# An antibody Fv against a bacterial protein-tyrosine-phosphatase

The starting design was an antibody Fv seated across a protein-tyrosine-phosphatase from Pseudomonadota.

Target: MKKNIDLKILFVCMSNTGRSPLAEAVLKSKLQEQQILEGVCVASAGLCLNEYGRGIDTRLKRIALSKGYFLDTHRSKGIISDDFENYDYILAMDWDNLAMLQRVCPKKYAHKLHLLMRFAQKSVNATLADPDDHGFRGYDVVLSGIEDACNGLVEVILDKVSKVA

Starting design: VH: EVQLLESGGGLVQPGGSLRLSCAASGFTFSDYGMTWVRQAPGKGLEWVSSINSFTGTTYYADSVKGRFTISRDNSKNTLYLQMNSLRAEDTAVYYCAKDLEPTGPPGYFDLWGRGTLVTVSS VL: DIQMTQSPSSLSASVGDRVTITCRASQSIGYGLNWYQQKPGKAPKLLIYAASNLQSGVPSRFSGSGSGTDFTLTISSLQPEDFATYYCQQAESFLLTFGQGTKLEIK

This is the structural model for those sequences.
């Protein structure tokens, strides 16, 4: 009988045009390398709904592509109330994201809200700065932090697979 | 009856070793991050070491890195601190503390033990 | 390391006074700041987490505010049992740091 992980992960930042879609792409790539992507739903959403359906900054797409991460088809979307029930992990990029999520999240789902960088294995920082605040070099730093955290997420996911025996 | 209880403190000579234990009860120990914090007599609080609940990643203060090792045994609901190459400045009450994560934000310690005294003296 | 500087190091106040203790971080920590109370001979007790959230069982006379680098703990009407040392602690870095403490003496 084929074992199946039914795990759903939502990355959240303010606009869903930088940090969160990048994290989505990175985790999907790493799960594909481990051949477990089919068992995991990975998505991203934004907290600030200035404009739906926005693509990602061209510079970020180029930096991501140079590392093998594909963002061309991403279009920004807002978090919805059903997301708190439907996802198992809702991962914020910084304290502002977390505070906003805590304000709108039903109490019974609050245990799903975490800072993404808690999964990091090398970085000691709890947050990822908004790359728009730091220009081009900000994208490299954010990508490196996301890769670190996603490596930790993959280990947590693989541990869950080993226990479904 | 949620509690943390430290043990293993005592008098030790410089260069010696001790292992501290922290027994947890009344909560699901394996779910939470754990931390050691120390306080020298008459001084403030100093963070020593933490272990992450998600990945088991460990962190150390520069003052203890390479000498101290944090570990946990989830089957025994116990946190450990192995202290090697002890120095006089390691003399302190050692507290274990429970992180609010995952039910709250990380790095916030809502439950503390009563502490165990480590004295490093010739 | 992120250094935390508390002010004042000590203060005396009367029952009923409004007391303010400040904490400054050497760099922005967002809302990643706790306040603890420690009475003589006792373990620390969490008062405020994430800058402004009151921990369960803590009297409503305690409040926290601030973000970034500057944070404040306020006791709106000081009670005799509030004699203690107060510590701030940052959580932005997993290499945690505490402020040096503020000793509150009640006249």
């Amino acid at each position: 009988m084929k074992k199946n992980i039914d795990l759903k992960i939502l990355f959240v930042c303010m606009s869903n045009t930088g940090r969160s879609p990048l994290a989505e792409a990175v985790l999907k790539s790493k799960l594909q390398e481990q051949q477990i992507l089919e068992g995991v739903c990975v998505a991203s959403a934004g907290l600030c709904l200035n404009e739906y359906g926005r693509g990602i900054d061209t510079r970020l797409k180029r930096i991501a592509l140079s590392k093998g991460y594909f963002l061309d088809t991403h279009r920004s979307k807002g978090i919805i109330s059903d997301d708190f029930e439907n996802y198992d992990y809702i991962l914020a990029m910084d304290w502002d994201n977390l505070a906003m999520l805590q304000r709108v999240c039903p109490k019974k789902y609050a245990h799903k809200l975490h800072l993404l960088m808690r999964f990091a294995q090398k970085s000691v920082n709890a947050t990822l700065a908004d790359p728009d605040d730091h220009g081009f070099r900000g994208y490299d730093v954010v990508l490196s932090g996301i890769e670190d955290a996603c490596n930790g997420l993959v280990e947590v996911i693989l541990d869950k697979v080993s226990k479904v025996a | 009856e949620v509690q943390l209880l430290e043990s293993g403190g005592g008098l030790v000579q410089p260069g010696g070793s001790l292992r501290l234990s922290c027994a947890a009860s009344g909560f699901t120990f394996s779910d939470y991050g754990m931390t050691w914090v120390r306080q020298a007599p008459g001084k403030g609080l100093e963070w020593v070491s933490s272990i992450n609940s998600f990945t088991g990643t460990t962190y150390y203060a520069d003052s203890v890195k390479g000498r101290f090792t944090i570990s946990r045994d989830n089957s025994k609901n116990t946190l450990y601190l192995q202290m090697n190459s002890l120095r006089a400045e390691d003399t302190a009450v050692y507290y274990c503390a429970k992180d609010l994560e995952p039910t709250g934000p990380p790095g916030y310690f809502d439950l503390w033990g009563r502490g165990t005294l480590v004295t490093v003296s010739s | 390391d992120i250094q935390m500087t508390q002010s004042p190091s000590s203060l005396s106040a009367s029952v009923g006074d409004r007391v303010t203790i400040t904490c400054r971080a050497s760099q922005s920590i967002g809302y990643g700041l706790n306040w603890y109370q420690q009475k003589p001979g006792k373990a620390p007790k969490l008062l405020i987490y994430a800058a402004s959230n009151l921990q369960s069982g803590v009297p409503s006379r305690f409040s926290g505010s601030g973000s970034g680098t500057d944070f404040t703990l306020t006791i709106s009407s000081l009670q005799p049992e509030d004699f203690a040392t107060y510590y701030c602690q940052q959580a932005e870095s997993f290499l945690l740091t505490f402020g040096q403490g503020t000793k509150l003496e009640i006249k």

All structures and binding effects here were computed, not measured. Numbering is sequential along each chain, and residues without a heavy-chain or light-chain label belong to the target.

Heavy-chain CDR-H2 lay against H114, R118 and F119. CDR-H3 covered W95 and L115, and heavy-chain E101 formed a salt bridge with R118. In CDR-L3, light-chain E92 and F94 made backbone hydrogen bonds to the loop around V124 and A126. This was the first template, the running best on which variants were built and judged.

## Light-chain I29M+A91I+L95Y

The thing to know about light-chain I29M+A91I+L95Y is that it was predicted to weaken binding severely. Light-chain I29 and A91 had only grazed W95, while light-chain L95 rested on V124. No reliable pose emerged. Bulkier side chains may have crowded the loops, but no single change could be blamed.

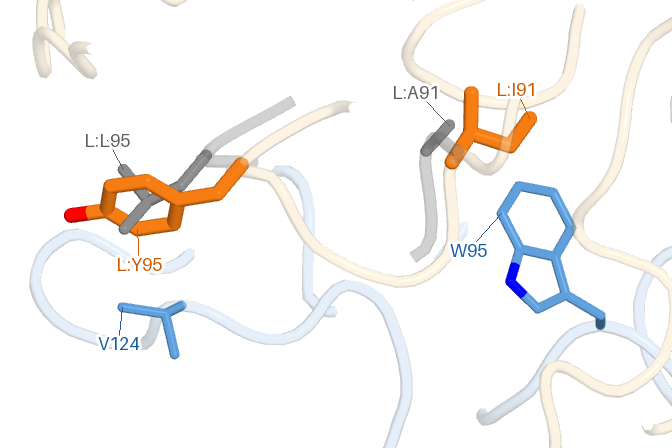
Light-chain A91I and L95Y near W95 and V124, with old side chains gray, new ones orange and target residues blue. Dashes in these pictures mark polar contacts in a single prediction; the discussion ignores those that don't recur across predictions.

## Heavy-chain F54S+D99L+E101Y

Checked in silico, heavy-chain F54S+D99L+E101Y looked like a major downgrade, with no convincing pose. It removed the ring lying on H114, R118 and F119, along with both acids near R118. Either loss could have mattered.

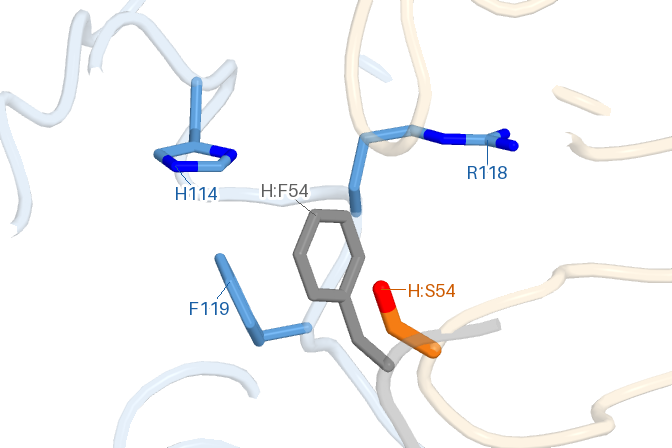
Heavy-chain F54S beside H114, R118 and F119.

## Heavy-chain E101L+Y108P and light-chain Q55E

With heavy-chain E101L+Y108P and light-chain Q55E applied, predicted binding fell sharply and the pose became uncertain. The heavy-chain changes gave up the salt bridge to R118 and a ring against W95. Light-chain Q55 had made no lasting contact.

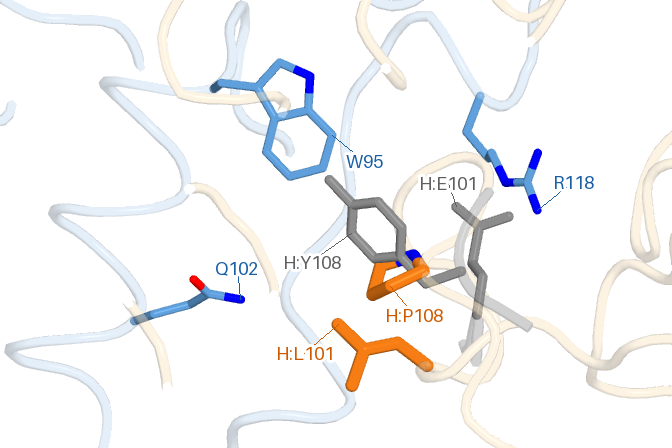
Heavy-chain E101L and Y108P with W95, Q102 and R118.

## Heavy-chain E101Y

Heavy-chain E101Y alone was predicted to weaken the interaction greatly, leaving no dependable pose. Tyrosine cannot supply glutamate's negative charge, so this template probably relied on that pairing with R118.

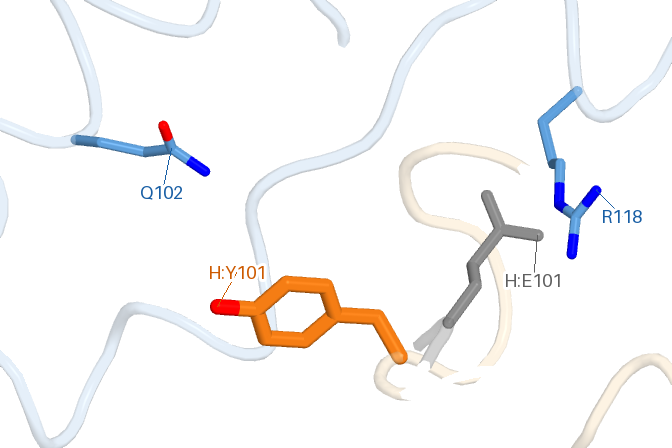
Heavy-chain E101Y near Q102 and R118.

## Heavy-chain P105T

In silico, heavy-chain P105T looked like an upgrade, and it became the template. The proline had lain on W95. In a shifted pose, threonine hydrogen-bonded to R118 through both backbone and side chain, plausibly helped by the amide hydrogen and hydroxyl that proline lacks. Heavy-chain F54 moved from H114 and R118 toward V156, and heavy-chain N52 lost its bond to the R118 backbone.

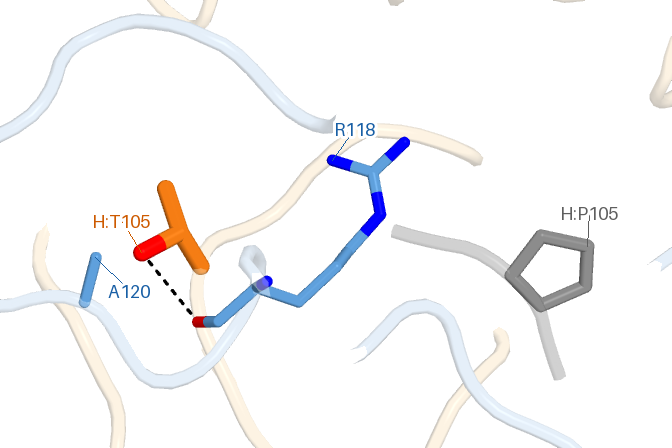
Heavy-chain P105T with R118 and A120, the old binder laid onto the new pose.

## Light-chain F94L

When light-chain F94L was applied, modelled binding dropped steeply and no credible pose remained. The phenylalanine had spread across R118 and the loop from S123 to A126. Leucine is also hydrophobic, but presumably could not replace that broad, flat face.

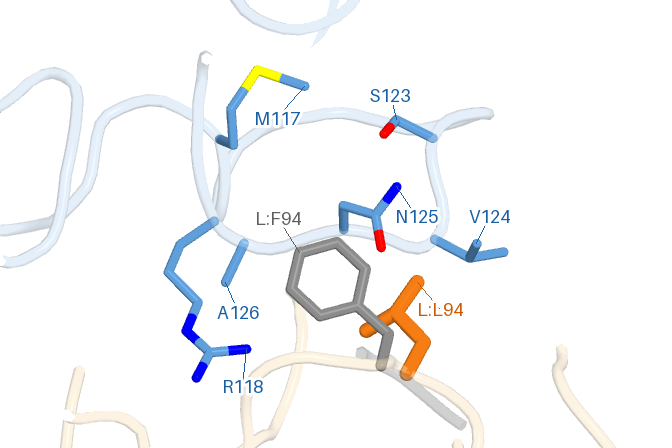
Light-chain F94L against M117, R118 and the S123–A126 loop.

## Heavy-chain T55H

Heavy-chain T55H left the predicted interaction about the same and was not kept. Histidine rested on Q121 and E155 just as threonine had, suggesting room for either polar side chain.

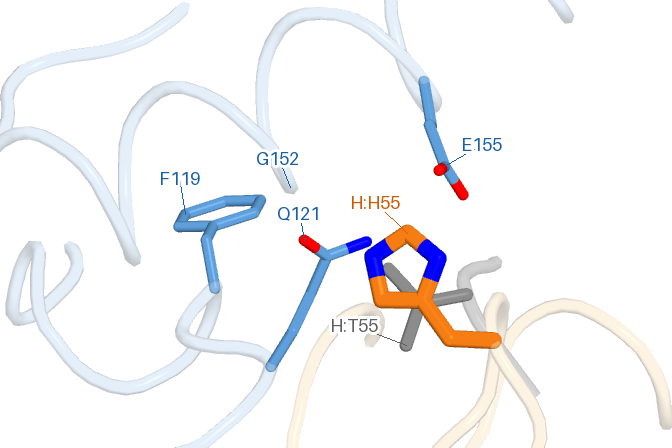
Heavy-chain T55H among F119, Q121, G152 and E155.

## Heavy-chain G107E

Checked computationally, heavy-chain G107E looked like a downgrade. Where glycine had merely brushed R118, glutamate made a salt bridge. However, heavy-chain Y108 came off W95, and light-chain F94 lost R118 and S123. The new charge pair apparently did not repay the disturbed packing.

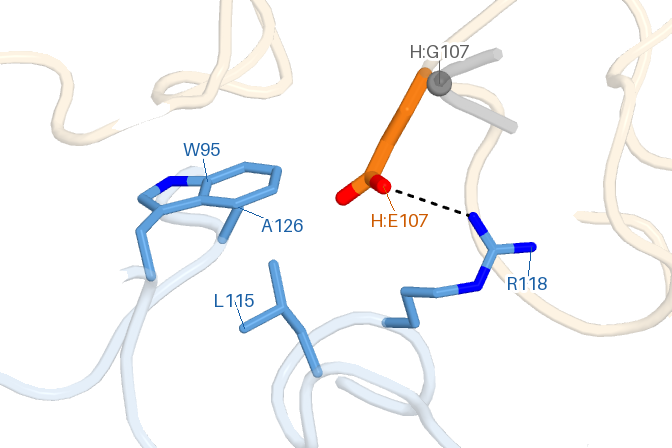
Heavy-chain G107E with W95, L115, R118 and A126.

## Light-chain F94Y

With light-chain F94Y in place, binding was expected to weaken drastically, and no trustworthy pose was found. The ring that had covered R118 and the adjoining loop gained only a hydroxyl. Together with the leucine result, this suggested a snug site with no place for a polar tip.

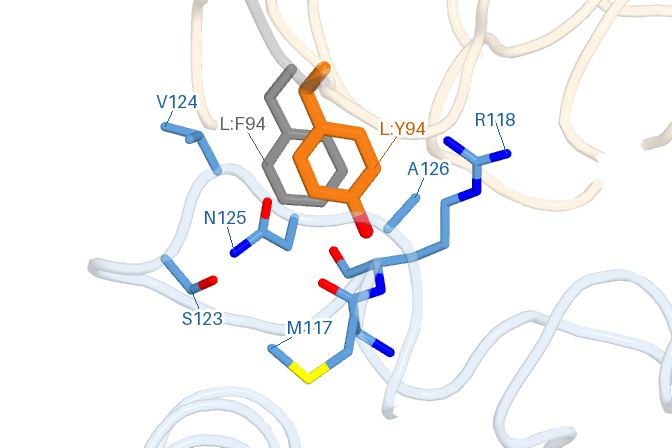
Light-chain F94Y against M117, R118 and the S123–A126 loop.

## Heavy-chain E101Q+Y108I and light-chain F94V

The combination of heavy-chain E101Q+Y108I and light-chain F94V was predicted to bind far more weakly, without a settled pose. In this template, heavy-chain E101 hydrogen-bonded to H114 and heavy-chain Y108 lay on W95. Losing the light-chain F94 ring might have been enough, though the changes could not be separated.

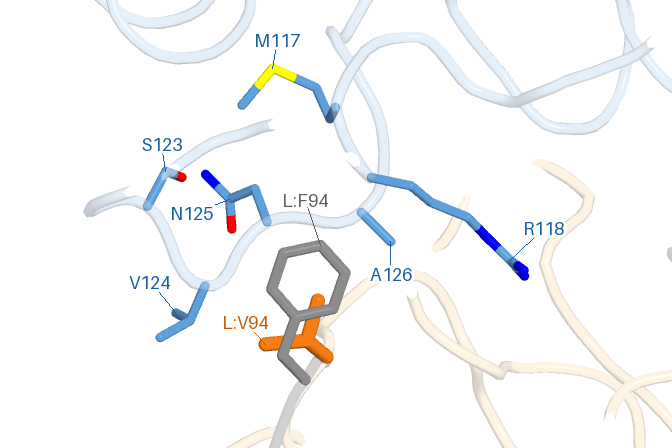
Light-chain F94V beside M117, R118 and the S123–A126 loop.

## Heavy-chain G104D

In silico, heavy-chain G104D came out as a downgrade. Glycine had skimmed R118, whereas aspartate lay against F119. An aromatic surface is a poor partner for a carboxylate, and the loop may also have needed glycine's backbone freedom.

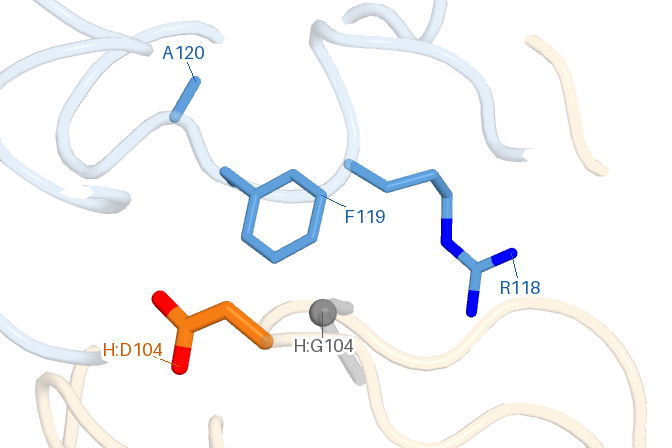
Heavy-chain G104D near R118, F119 and A120.

## Heavy-chain P102G

When heavy-chain P102G was applied, predicted binding strengthened, and the change was carried forward alongside heavy-chain P105T. Proline had made only glancing contact with H114, and glycine made none that persisted, so the contacts did not explain the gain. A more flexible CDR-H3 may have settled more easily.

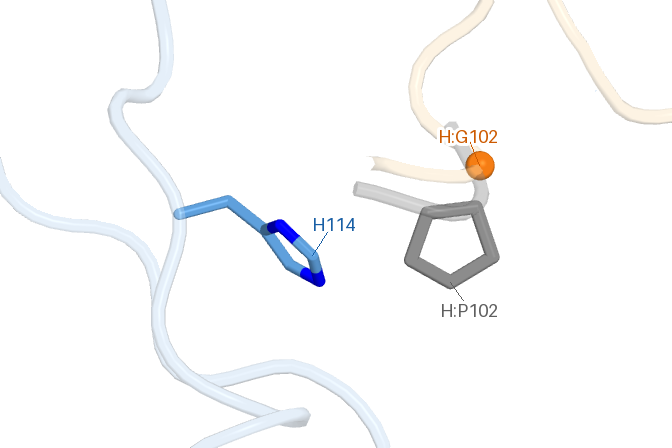
Heavy-chain P102G beside H114.

## Heavy-chain E101Y on the P102G+P105T template

Here heavy-chain E101Y was predicted to weaken binding greatly. Glutamate had hydrogen-bonded to H114 and paired with R118, while tyrosine only brushed Q102, A110 and H114. Heavy-chain T103 gained a hydrogen bond to H114, but both it and heavy-chain T105 lost their packing on R118. The loop seemed to loosen around the arginine.

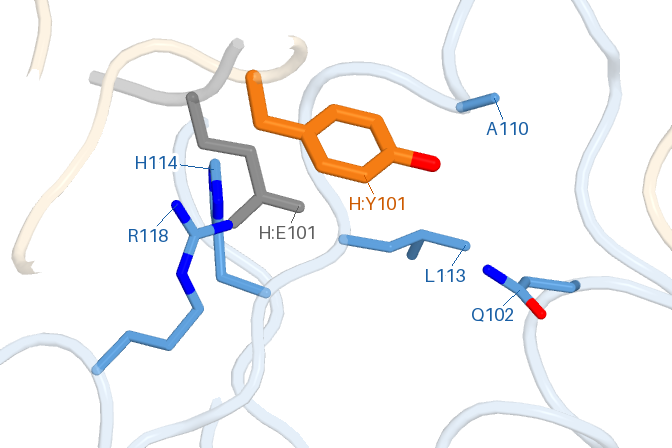
Heavy-chain E101Y with Q102, A110, L113, H114 and R118.

## Heavy-chain E101V and light-chain Y31F+S93I

Checked in silico, heavy-chain E101V with light-chain Y31F+S93I looked like a steep downgrade and gave no reliable pose. Valine could not keep the polar bonds to H114 and R118, a likely cost. Light-chain Y31 had lain on W95 and A99, and light-chain S93 had grazed V124, but their contributions were unresolved.

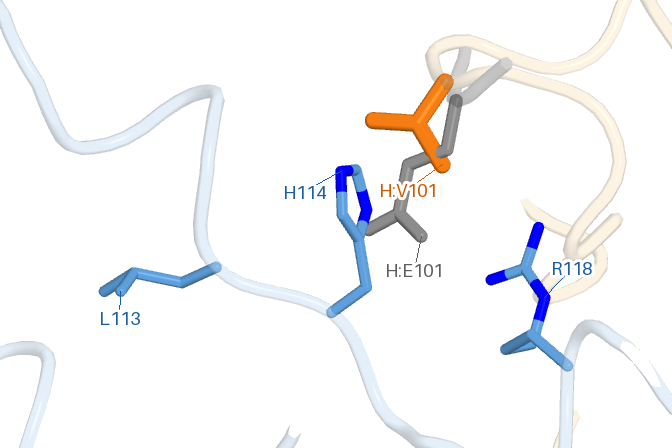
Heavy-chain E101V near L113, H114 and R118, the variant laid onto the earlier design's pose.

## Heavy-chain D99E+E101Y+Y108A

With heavy-chain D99E+E101Y+Y108A applied, predicted binding strengthened, and all three changes entered the template. Heavy-chain E99 kept the salt bridge that aspartate had been making with R118. Heavy-chain Y101 gave up H114 and R118 and only grazed H111, while heavy-chain A108 dropped the tyrosine's faint contacts with W95 and R118. The pose shifted, returning heavy-chain F54 to H114 and R118.

Since heavy-chain E101Y alone had fared badly on the same template, its companions evidently altered the context. The longer acid may have served R118 better, or alanine may have freed space, but neither was tested alone.

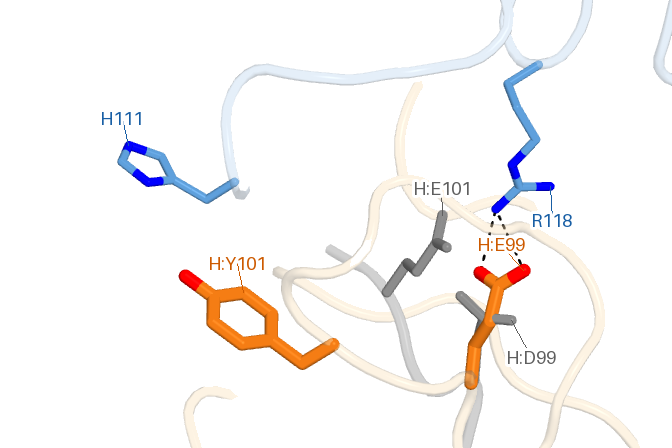
Heavy-chain E101Y and D99E with H111 and R118, the old binder laid onto the new pose.

## Heavy-chain G104R

Heavy-chain G104R was predicted to weaken the interaction. Glycine had sat lightly against L98, Q102, A110 and the L113–L115 strand. Arginine packed on A110, but heavy-chain T105 lost the hydrogen bond it now made to Q102. As with aspartate, a charged side chain seemed to suit this spot less well than glycine.

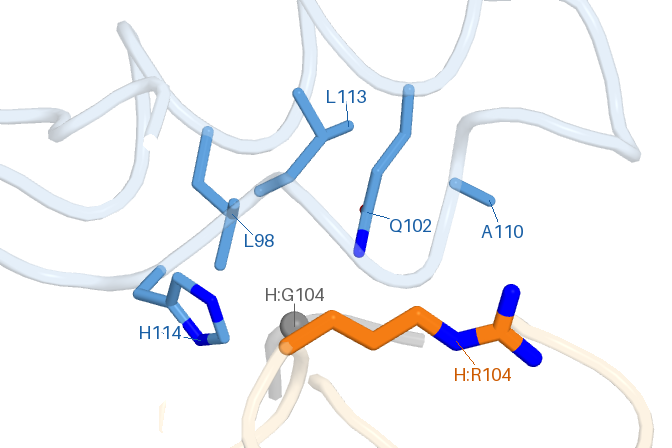
Heavy-chain G104R among L98, Q102, A110, L113 and H114.

## What this target wants from a binder

The best design carried heavy-chain D99E+E101Y+P102G+P105T+Y108A and an unchanged light chain. Its modelled interface was confident, and its predicted binding was far better than at the start.

Final design: VH: EVQLLESGGGLVQPGGSLRLSCAASGFTFSDYGMTWVRQAPGKGLEWVSSINSFTGTTYYADSVKGRFTISRDNSKNTLYLQMNSLRAEDTAVYYCAKELYGTGTPGAFDLWGRGTLVTVSS VL: DIQMTQSPSSLSASVGDRVTITCRASQSIGYGLNWYQQKPGKAPKLLIYAASNLQSGVPSRFSGSGSGTDFTLTISSLQPEDFATYYCQQAESFLLTFGQGTKLEIK

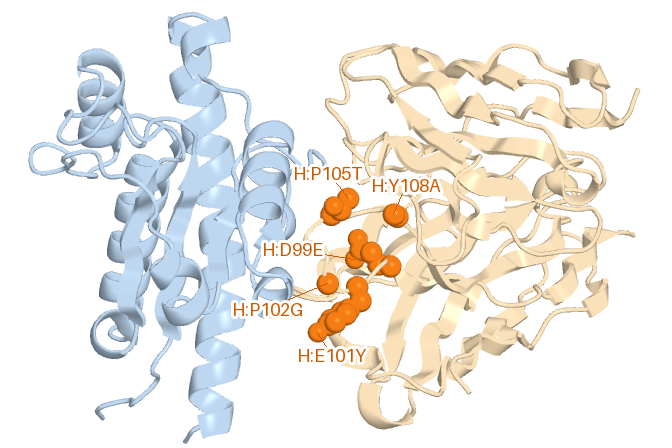
The final complex, with the target pale blue, the binder pale orange and side chains that differ from the start as orange spheres.

The predictions favored surrounding R118 with a well-placed acid, finally heavy-chain E99, and nonpolar packing from heavy-chain F54, heavy-chain P106 and light-chain F94. That last position preferred phenylalanine to both leucine and tyrosine. Light-chain E92, never varied, hydrogen-bonded to W95, A126 and T127.

In CDR-H3, they favored glycine at heavy-chain 102 and 104, and threonine at heavy-chain 105, which ended up packing on W95 and hydrogen-bonding to Q102. Heavy-chain 55 accepted threonine or histidine.

They argued against replacing the heavy-chain glycines at 104 and 107 with charged residues, even for an extra salt bridge, and against removing heavy-chain E101 without compensating changes nearby.